# Recognition of a fungal ricin B lectin by a helical minibinder

The target was a ricin B lectin from the Leotiomyceta fungi, possibly a single domain of a larger protein. The site was made up mostly of loops, which presented acidic residues, small polar groups and tyrosine rings.

Target sequence: MRSTTTAVVAATLAGFASACSTPGNFIVTFYGYPDNDPPSPATSYNCGGRNNRAGGKGTYDDPVTIATAPGELNQCEIVYLPFLTKYGRVEDYCAQCDTDFKNGQPHIDIWTGSSTQNGGQNQINCENRLTPGGRYSIVRNPPKNYGVNPAPLFSPPNTCNTGNVYPNNPAHC

The starting binder, 83 residues long, lay against this site with its fourth helix.

Starting sequence: MKELIEFLREQLKEFEKNQGLESIKFMPKLARYLKKLGKKGLEEFDPVLEMDPEKNTNEVKHKLFKHFVTFLDMLEEEEAAAQ

A model of the two together, with the target as the first chain:
Amino acid sequence: MRSTTTAVVAATLAGFASACSTPGNFIVTFYGYPDNDPPSPATSYNCGGRNNRAGGKGTYDDPVTIATAPGELNQCEIVYLPFLTKYGRVEDYCAQCDTDFKNGQPHIDIWTGSSTQNGGQNQINCENRLTPGGRYSIVRNPPKNYGVNPAPLFSPPNTCNTGNVYPNNPAHC
Amino acid sequence: MKELIEFLREQLKEFEKNQGLESIKFMPKLARYLKKLGKKGLEEFDPVLEMDPEKNTNEVKHKLFKHFVTFLDMLEEEEAAAQ
Repeated sequence: MRSTTTAVVAATLAGFASACSTPGNFIVTFYGYPDNDPPSPATSYNCGGRNNRAGGKGTYDDPVTIATAPGELNQCEIVYLPFLTKYGRVEDYCAQCDTDFKNGQPHIDIWTGSSTQNGGQNQINCENRLTPGGRYSIVRNPPKNYGVNPAPLFSPPNTCNTGNVYPNNPAHC
Repeated sequence: MKELIEFLREQLKEFEKNQGLESIKFMPKLARYLKKLGKKGLEEFDPVLEMDPEKNTNEVKHKLFKHFVTFLDMLEEEEAAAQ
């Protein structure tokens, strides 16, 4: 083994901070209390600070809960969602996302706002109205200083902020 | 009620630690506690108890875990309201 090979391996390991990237082709959907399974604010992963409950304003320090397939993104990973101008954290499992991932289709499911209250059918209707057509990119390992709209996408009893989805916002590092 | 809450908290820790179906081995003990609680316990867990854990292992695991979280929240709210 050459000393340069050992130094290259060590330098590679020392550079383990993952670079920013913009993977695409994601189906984006929304969920909340009334269509969680069971209906509740419960989440599968405890990333600290939420005690297995969904939430978040979408700042880097308080990211919105996202759910996906195991292996699609890392558990507790923070990403930036350009189409929402929000940071998200992988805090939950999504069964449909898992099926889609196994079929080669990226998919994330995004908790609507920070509310843990049951918004009922109004919330489900809002989730459908929020859902953009097409495929989207996200930002992995994002800078912490991207712009954030912290306004909730849904607020009980029936506030649906469809104007806060920006389907034409590009992903970039 | 206090003893049941502590039992459920311990089961949640075991699920997080084991990340899976090994925690289902506690189902007979859980069933005895749910019987003592009556209708409330059965209604919460019946959907999970009917699932086949050998099928859709990820879905069964995560659904069971979320039912524990949800049921614990319900019990803690009832305990607080009773005081």

All structures and binding outcomes described here came from computation, not from experiment.

## 1. Lys66→Ser

With the starting design as the baseline, Lys66→Ser sharply lowered predicted affinity. In helix 4, Lys66 had formed a salt bridge with target Asp92, hydrogen-bonded to target Asn36 and rested against target Ala42 and Thr43. The mutant could not be placed reliably on the lectin, probably because serine has neither the reach nor the charge of lysine.

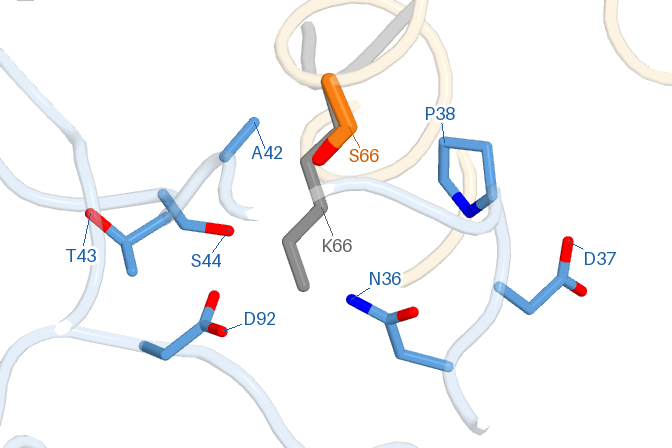
Lys66→Ser near target Asn36, Ala42, Thr43 and Asp92, with the old side chain in gray, the new one in orange and target residues in blue. Only one of the repeated predictions is pictured each time, with dashes for its possible hydrogen bonds; the text follows the consensus of the predictions, so the two can differ.

## 2. His62→Ile/Thr70→Tyr

Of the running best and the His62→Ile/Thr70→Tyr mutant, the better predicted binder was the running best, by far. His62 had hydrogen-bonded to target Ser44 while lying against target Tyr45 and Tyr93, and Thr70 had hydrogen-bonded to target Ser40. Isoleucine's side chain cannot form such bonds, and tyrosine is much bulkier than threonine. Either could explain why no dependable binding mode emerged.

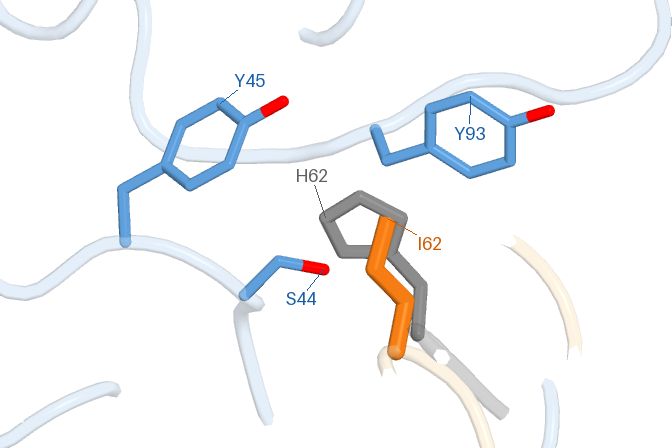
His62→Ile beside target Ser44, Tyr45 and Tyr93.

## 3. Asn58→Ile/Glu59→Val

Asn58→Ile/Glu59→Val made modelled binding much weaker. Asn58 had leaned on target Tyr93 and hydrogen-bonded to target Asp98, while Glu59 had touched target Ala95 and sat near the like-charged target Asp37. Any relief of that repulsion seemed insufficient to offset making this stretch of helix 4 nonpolar, and the mutant's placement was uncertain.

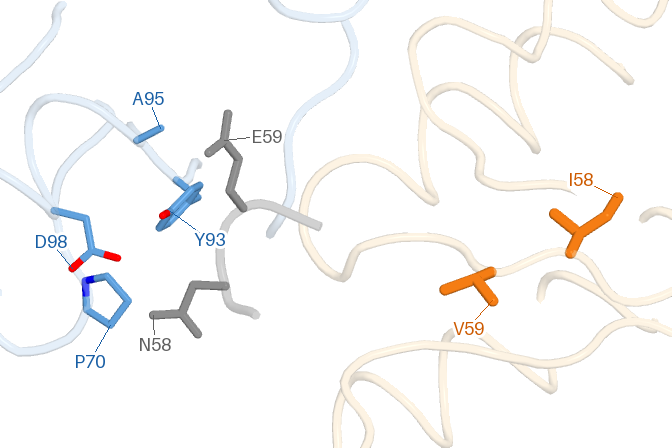
Asn58→Ile/Glu59→Val, laid onto the earlier design's pose, near target Tyr93, Ala95 and Asp98.

## 4. Asn58→Arg/Lys63→His/Lys66→Glu

Under Asn58→Arg/Lys63→His/Lys66→Glu, predicted affinity went down steeply. Again no trustworthy complex was obtained. The mutant gave up the lysines that had paired with target Asp37 and Asp92, and put an acid at position 66, where the target would probably repel it. The effect of Arg58 could not be separated from these changes.

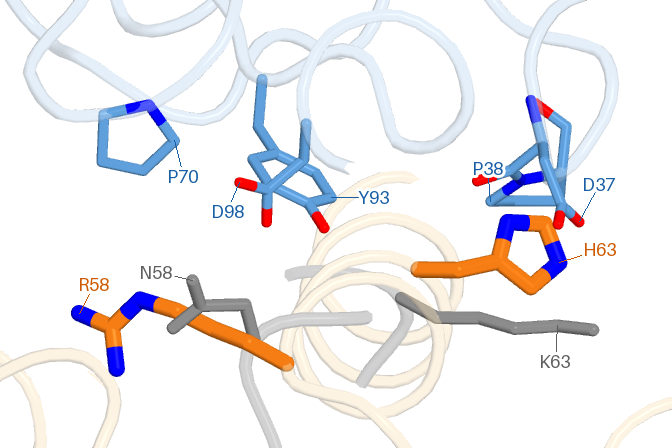
Asn58→Arg and Lys63→His, laid onto the earlier design's pose, near target Asp37, Tyr93 and Asp98.

## 5. Glu16→Gln

Relative to the running best, Glu16→Gln raised predicted affinity. In helix 1, Glu16 had only grazed target Asn46 and Asn52. Glutamine, whose amide can donate as well as accept hydrogen bonds, bonded to the backbone of target Ser44, and binder His67 gained a hydrogen bond to target Asp37. These additions plausibly explained the gain, and the mutant became the running best.

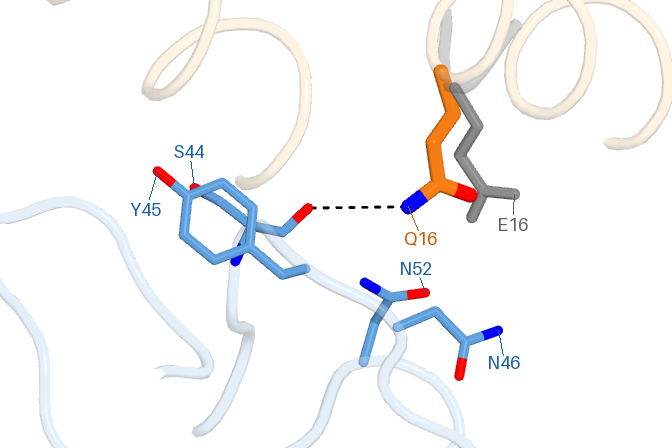
Glu16→Gln beside target Ser44, Tyr45, Asn46 and Asn52.

## 6. Glu44→Leu/Asn58→Tyr

Between the running best and Glu44→Leu/Asn58→Tyr, the predictions strongly favored the running best. In helix 3 of the binder, Glu44 had touched target Pro39, whereas leucine found no lasting partner. Tyr58 lay against target Pro70 and Tyr93 but lacked the asparagine's hydrogen bond to target Asp98, and the bond from binder His67 to target Asp37 also disappeared. Extra packing apparently did not repay these losses.

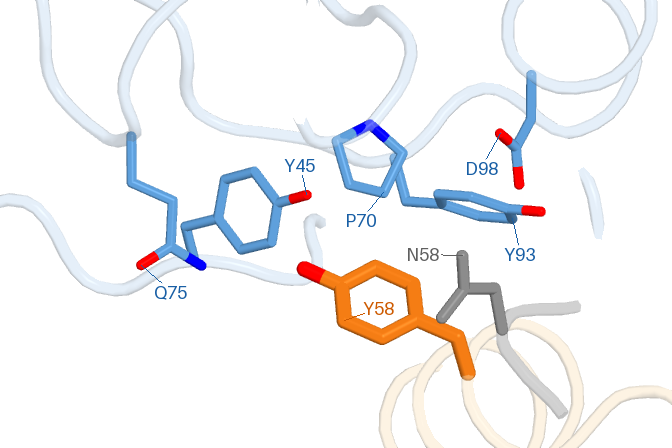
Asn58→Tyr near target Pro70, Tyr93 and Asp98.

## 7. Leu42→Ile/Lys61→Tyr

Leu42→Ile/Lys61→Tyr made computed binding stronger, and both replacements were kept. Neither position, in helices 3 and 4 respectively, engaged the target consistently before or after. Binder Lys66 gained packing against target Asp92, while binder His67 lost its bond to target Asp37. The effect may have been indirect, since the contacts gave no clear explanation.

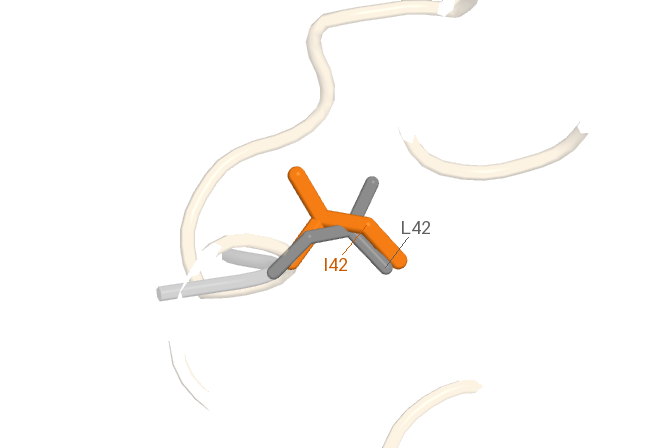
Leu42→Ile, with no target residue close enough to be drawn.

## 8. Gln16→Glu/Pro28→Lys

Under Gln16→Glu/Pro28→Lys, predicted affinity went up, making this mutant the running best. Gln16 had by then been merely brushing the target, and the restored glutamate likewise skimmed target Ser44 and Asn46. Position 28 stayed clear of the interface. Removing a proline may have steadied helix 2, but neither replacement could be credited alone.

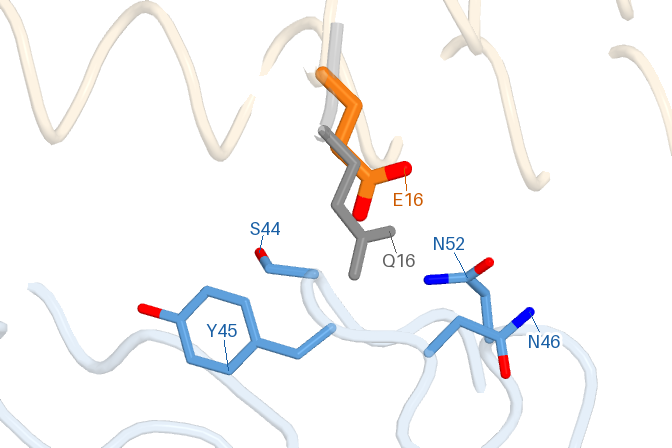
Gln16→Glu beside target Ser44, Tyr45, Asn46 and Asn52.

## 9. Lys13→Glu/His67→Arg

Against the running best, Lys13→Glu/His67→Arg left predicted affinity near baseline. Position 13, in helix 1, had no regular partner on the target. Arg67 kept the histidine's contact with target Pro38 and added a salt bridge to target Asp37, but binder Asn58 lost its hydrogen bond to target Asp98. Gain and loss may have cancelled, and the mutant was not kept.

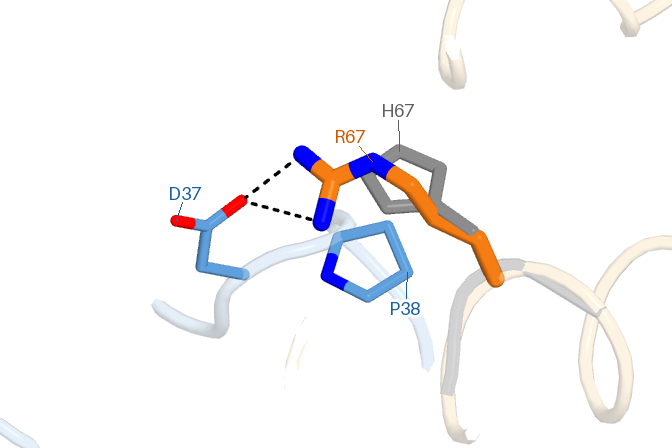
His67→Arg beside target Asp37 and Pro38.

## 10. Phe26→Lys/Lys39→Tyr/Lys40→Glu

Of the running best and the Phe26→Lys/Lys39→Tyr/Lys40→Glu mutant, the better predicted binder was the mutant, which was carried forward. None of these positions, in helix 2 and a binder loop, made persistent contact with the lectin. Yet binder Glu16 now settled against target Tyr45 and hydrogen-bonded to target Gln75 and the backbone of target Asn46. Together, the replacements may have improved how helix 1 was presented.

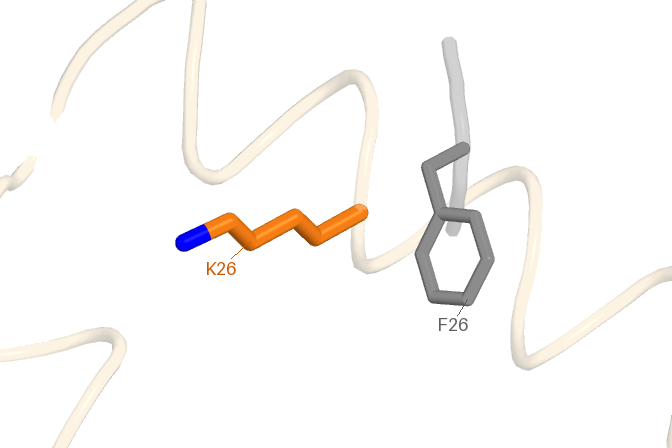
Phe26→Lys, with no target residue close enough to be drawn.

## 11. Glu16→Lys/Phe65→Asp

Glu16→Lys/Phe65→Asp made modelled binding far weaker. Lys16, unable to accept hydrogen bonds as glutamate had, only grazed target Asn52, and binder Gln19 lost its bond to target Gln75. In helix 4, Asp65 scarcely reached target Ser44, which the phenylalanine ring had covered. Both the polar and the packing losses could have contributed.

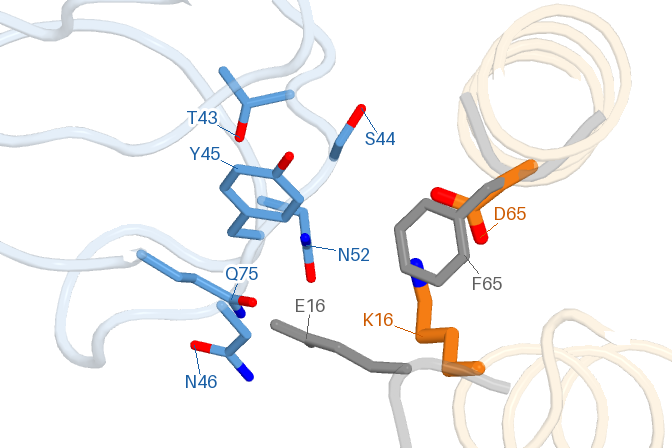
Glu16→Lys/Phe65→Asp near target Ser44, Tyr45, Asn46, Asn52 and Gln75.

## 12. Lys66→Tyr

Under Lys66→Tyr, expected affinity fell markedly. Tyrosine packed against the same residues as lysine and hydrogen-bonded to target Ser44, Asp92 and the backbone of Tyr93. However, the salt bridge to target Asp92 and the bond to target Asn36 were gone, and binder Glu16 and Gln19 both released target Gln75. Filling this space with a neutral side chain seemed no substitute for a positive charge.

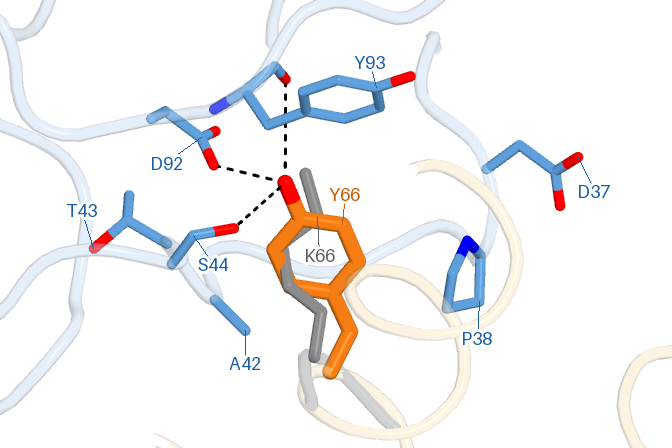
Lys66→Tyr among target Pro38, Ala42, Thr43, Ser44, Asp92 and Tyr93.

## 13. Glu59→Arg/Lys63→Gln/Lys66→Leu

Compared with the running best, Glu59→Arg/Lys63→Gln/Lys66→Leu greatly lowered predicted affinity. Arg59 removed the repulsion with target Asp37 and made a backbone hydrogen bond with target Tyr93. Gln63, however, offered target Asp37 a hydrogen bond in place of a salt bridge, and Leu66 kept some packing but lost target Asn36 and Asp92. Binder Glu16 also lost its partners. The missing lysine charges were a likely cause.

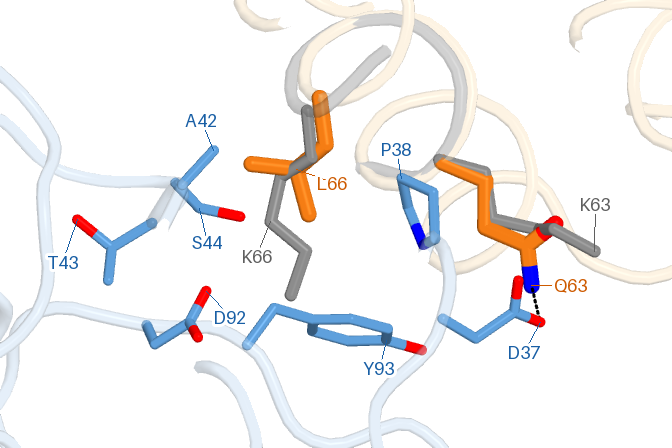
Lys66→Leu and Lys63→Gln near target Asp37, Pro38, Ala42, Thr43 and Asp92.

## 14. Glu16→Val/Phe65→Thr

Between the running best and Glu16→Val/Phe65→Thr, the stronger computed binder was the running best. Thr65 still lay against target Ser44, but the short, nonpolar Val16 no longer engaged the lectin, and binder Gln19 let go of target Gln75. This pointed toward the lost hydrogen bonds, although the smaller side chain at 65 may also have mattered.

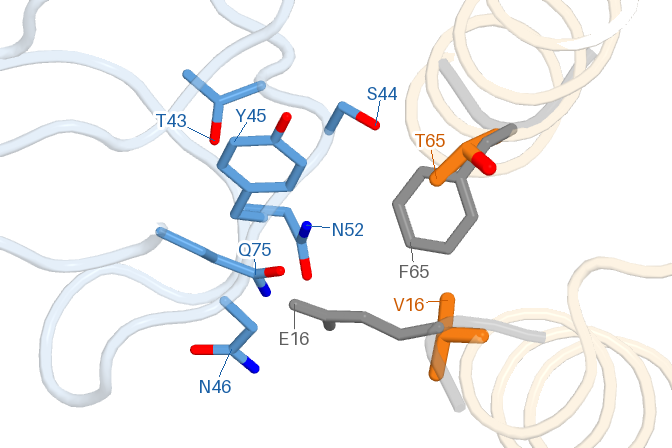
Glu16→Val/Phe65→Thr near target Ser44, Tyr45, Asn46 and Gln75.

## 15. Glu16→Arg/Thr70→Ser

Glu16→Arg/Thr70→Ser made predicted binding weaker. Arg16 just brushed target Asn52 in place of glutamate's contacts, and the bond from binder Gln19 to target Gln75 again vanished. Ser70 retained a hydroxyl but not the hydrogen bond to target Ser40, suggesting that threonine's methyl group had helped to position it.

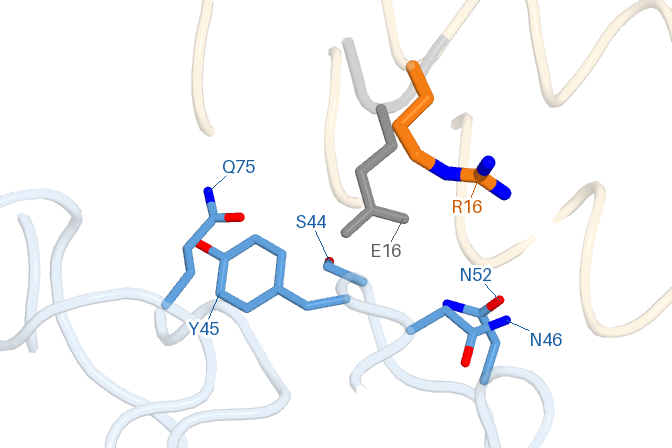
Glu16→Arg near target Tyr45, Asn46, Asn52 and Gln75.

## 16. Glu16→Met/His62→Ser

Under Glu16→Met/His62→Ser, modelled affinity went down. Met16 rested on target Asn46 without hydrogen bonding, while Ser62 kept target Tyr93 but lost target Ser44 and Tyr45. Binder Asn56 gained a bond to target Tyr93, but binder Gln19 and Asn58 lost theirs to target Gln75 and Asp98. The cost could have come from either replacement.

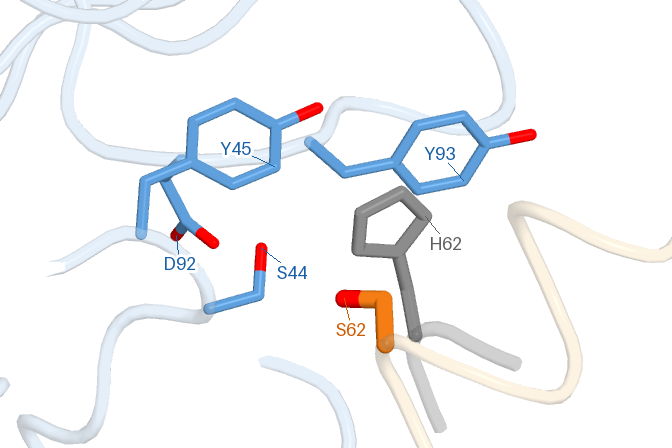
His62→Ser beside target Ser44, Tyr45 and Tyr93.

## What the target wants from a binder

The best design overall was mutant 10, which had a confidently modelled interface and was predicted to bind far better than the start.

Final sequence: MKELIEFLREQLKEFEKNQGLESIKKMKKLARYLKKLGYEGIEEFDPVLEMDPEKNTNEVYHKLFKHFVTFLDMLEEEEAAAQ

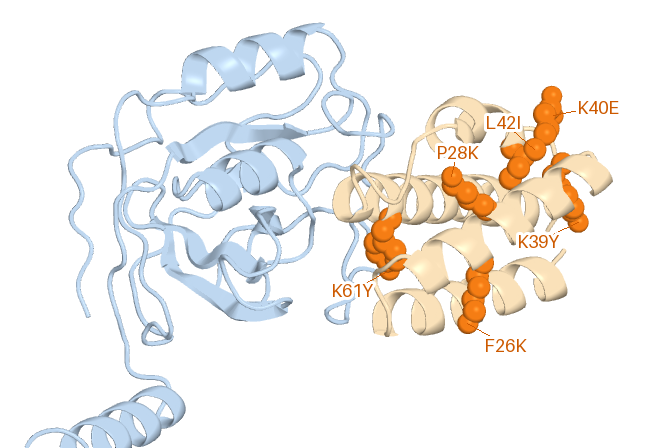
The final complex, with the target in pale blue, the binder in pale orange and the side chains that differ from the start as orange spheres.

Its replacements, Phe26→Lys, Pro28→Lys, Lys39→Tyr, Lys40→Glu, Leu42→Ile and Lys61→Tyr, all lay outside the steady contacts. The predictions thus favored preserving the binding face while adjusting the structure around it.

Helix 4 carried most of the interface. The clearest preference was for a long, positive side chain at 66, reaching target Asp92 and Asn36. Evidence from combined replacements also favored lysine at 63 for target Asp37, hydrogen bonding by Asn58, His62 and Thr70 to target Asp98, Ser44 and Ser40 respectively, and the Phe65 ring against target Ser44. Binder Val69 packed against target Ala42 and Asn52, and binder Asp73 and Glu76 paired with target Arg53, though these three were never varied.

Outside that helix, the predictions favored a polar side chain able to accept hydrogen bonds at 16. Glutamine helped early on, and in the final design glutamate joined binder Gln19 in holding target Gln75.

They argued against neutral or acidic residues at 66, basic or nonpolar residues at 16, and trading established polar contacts for additional packing.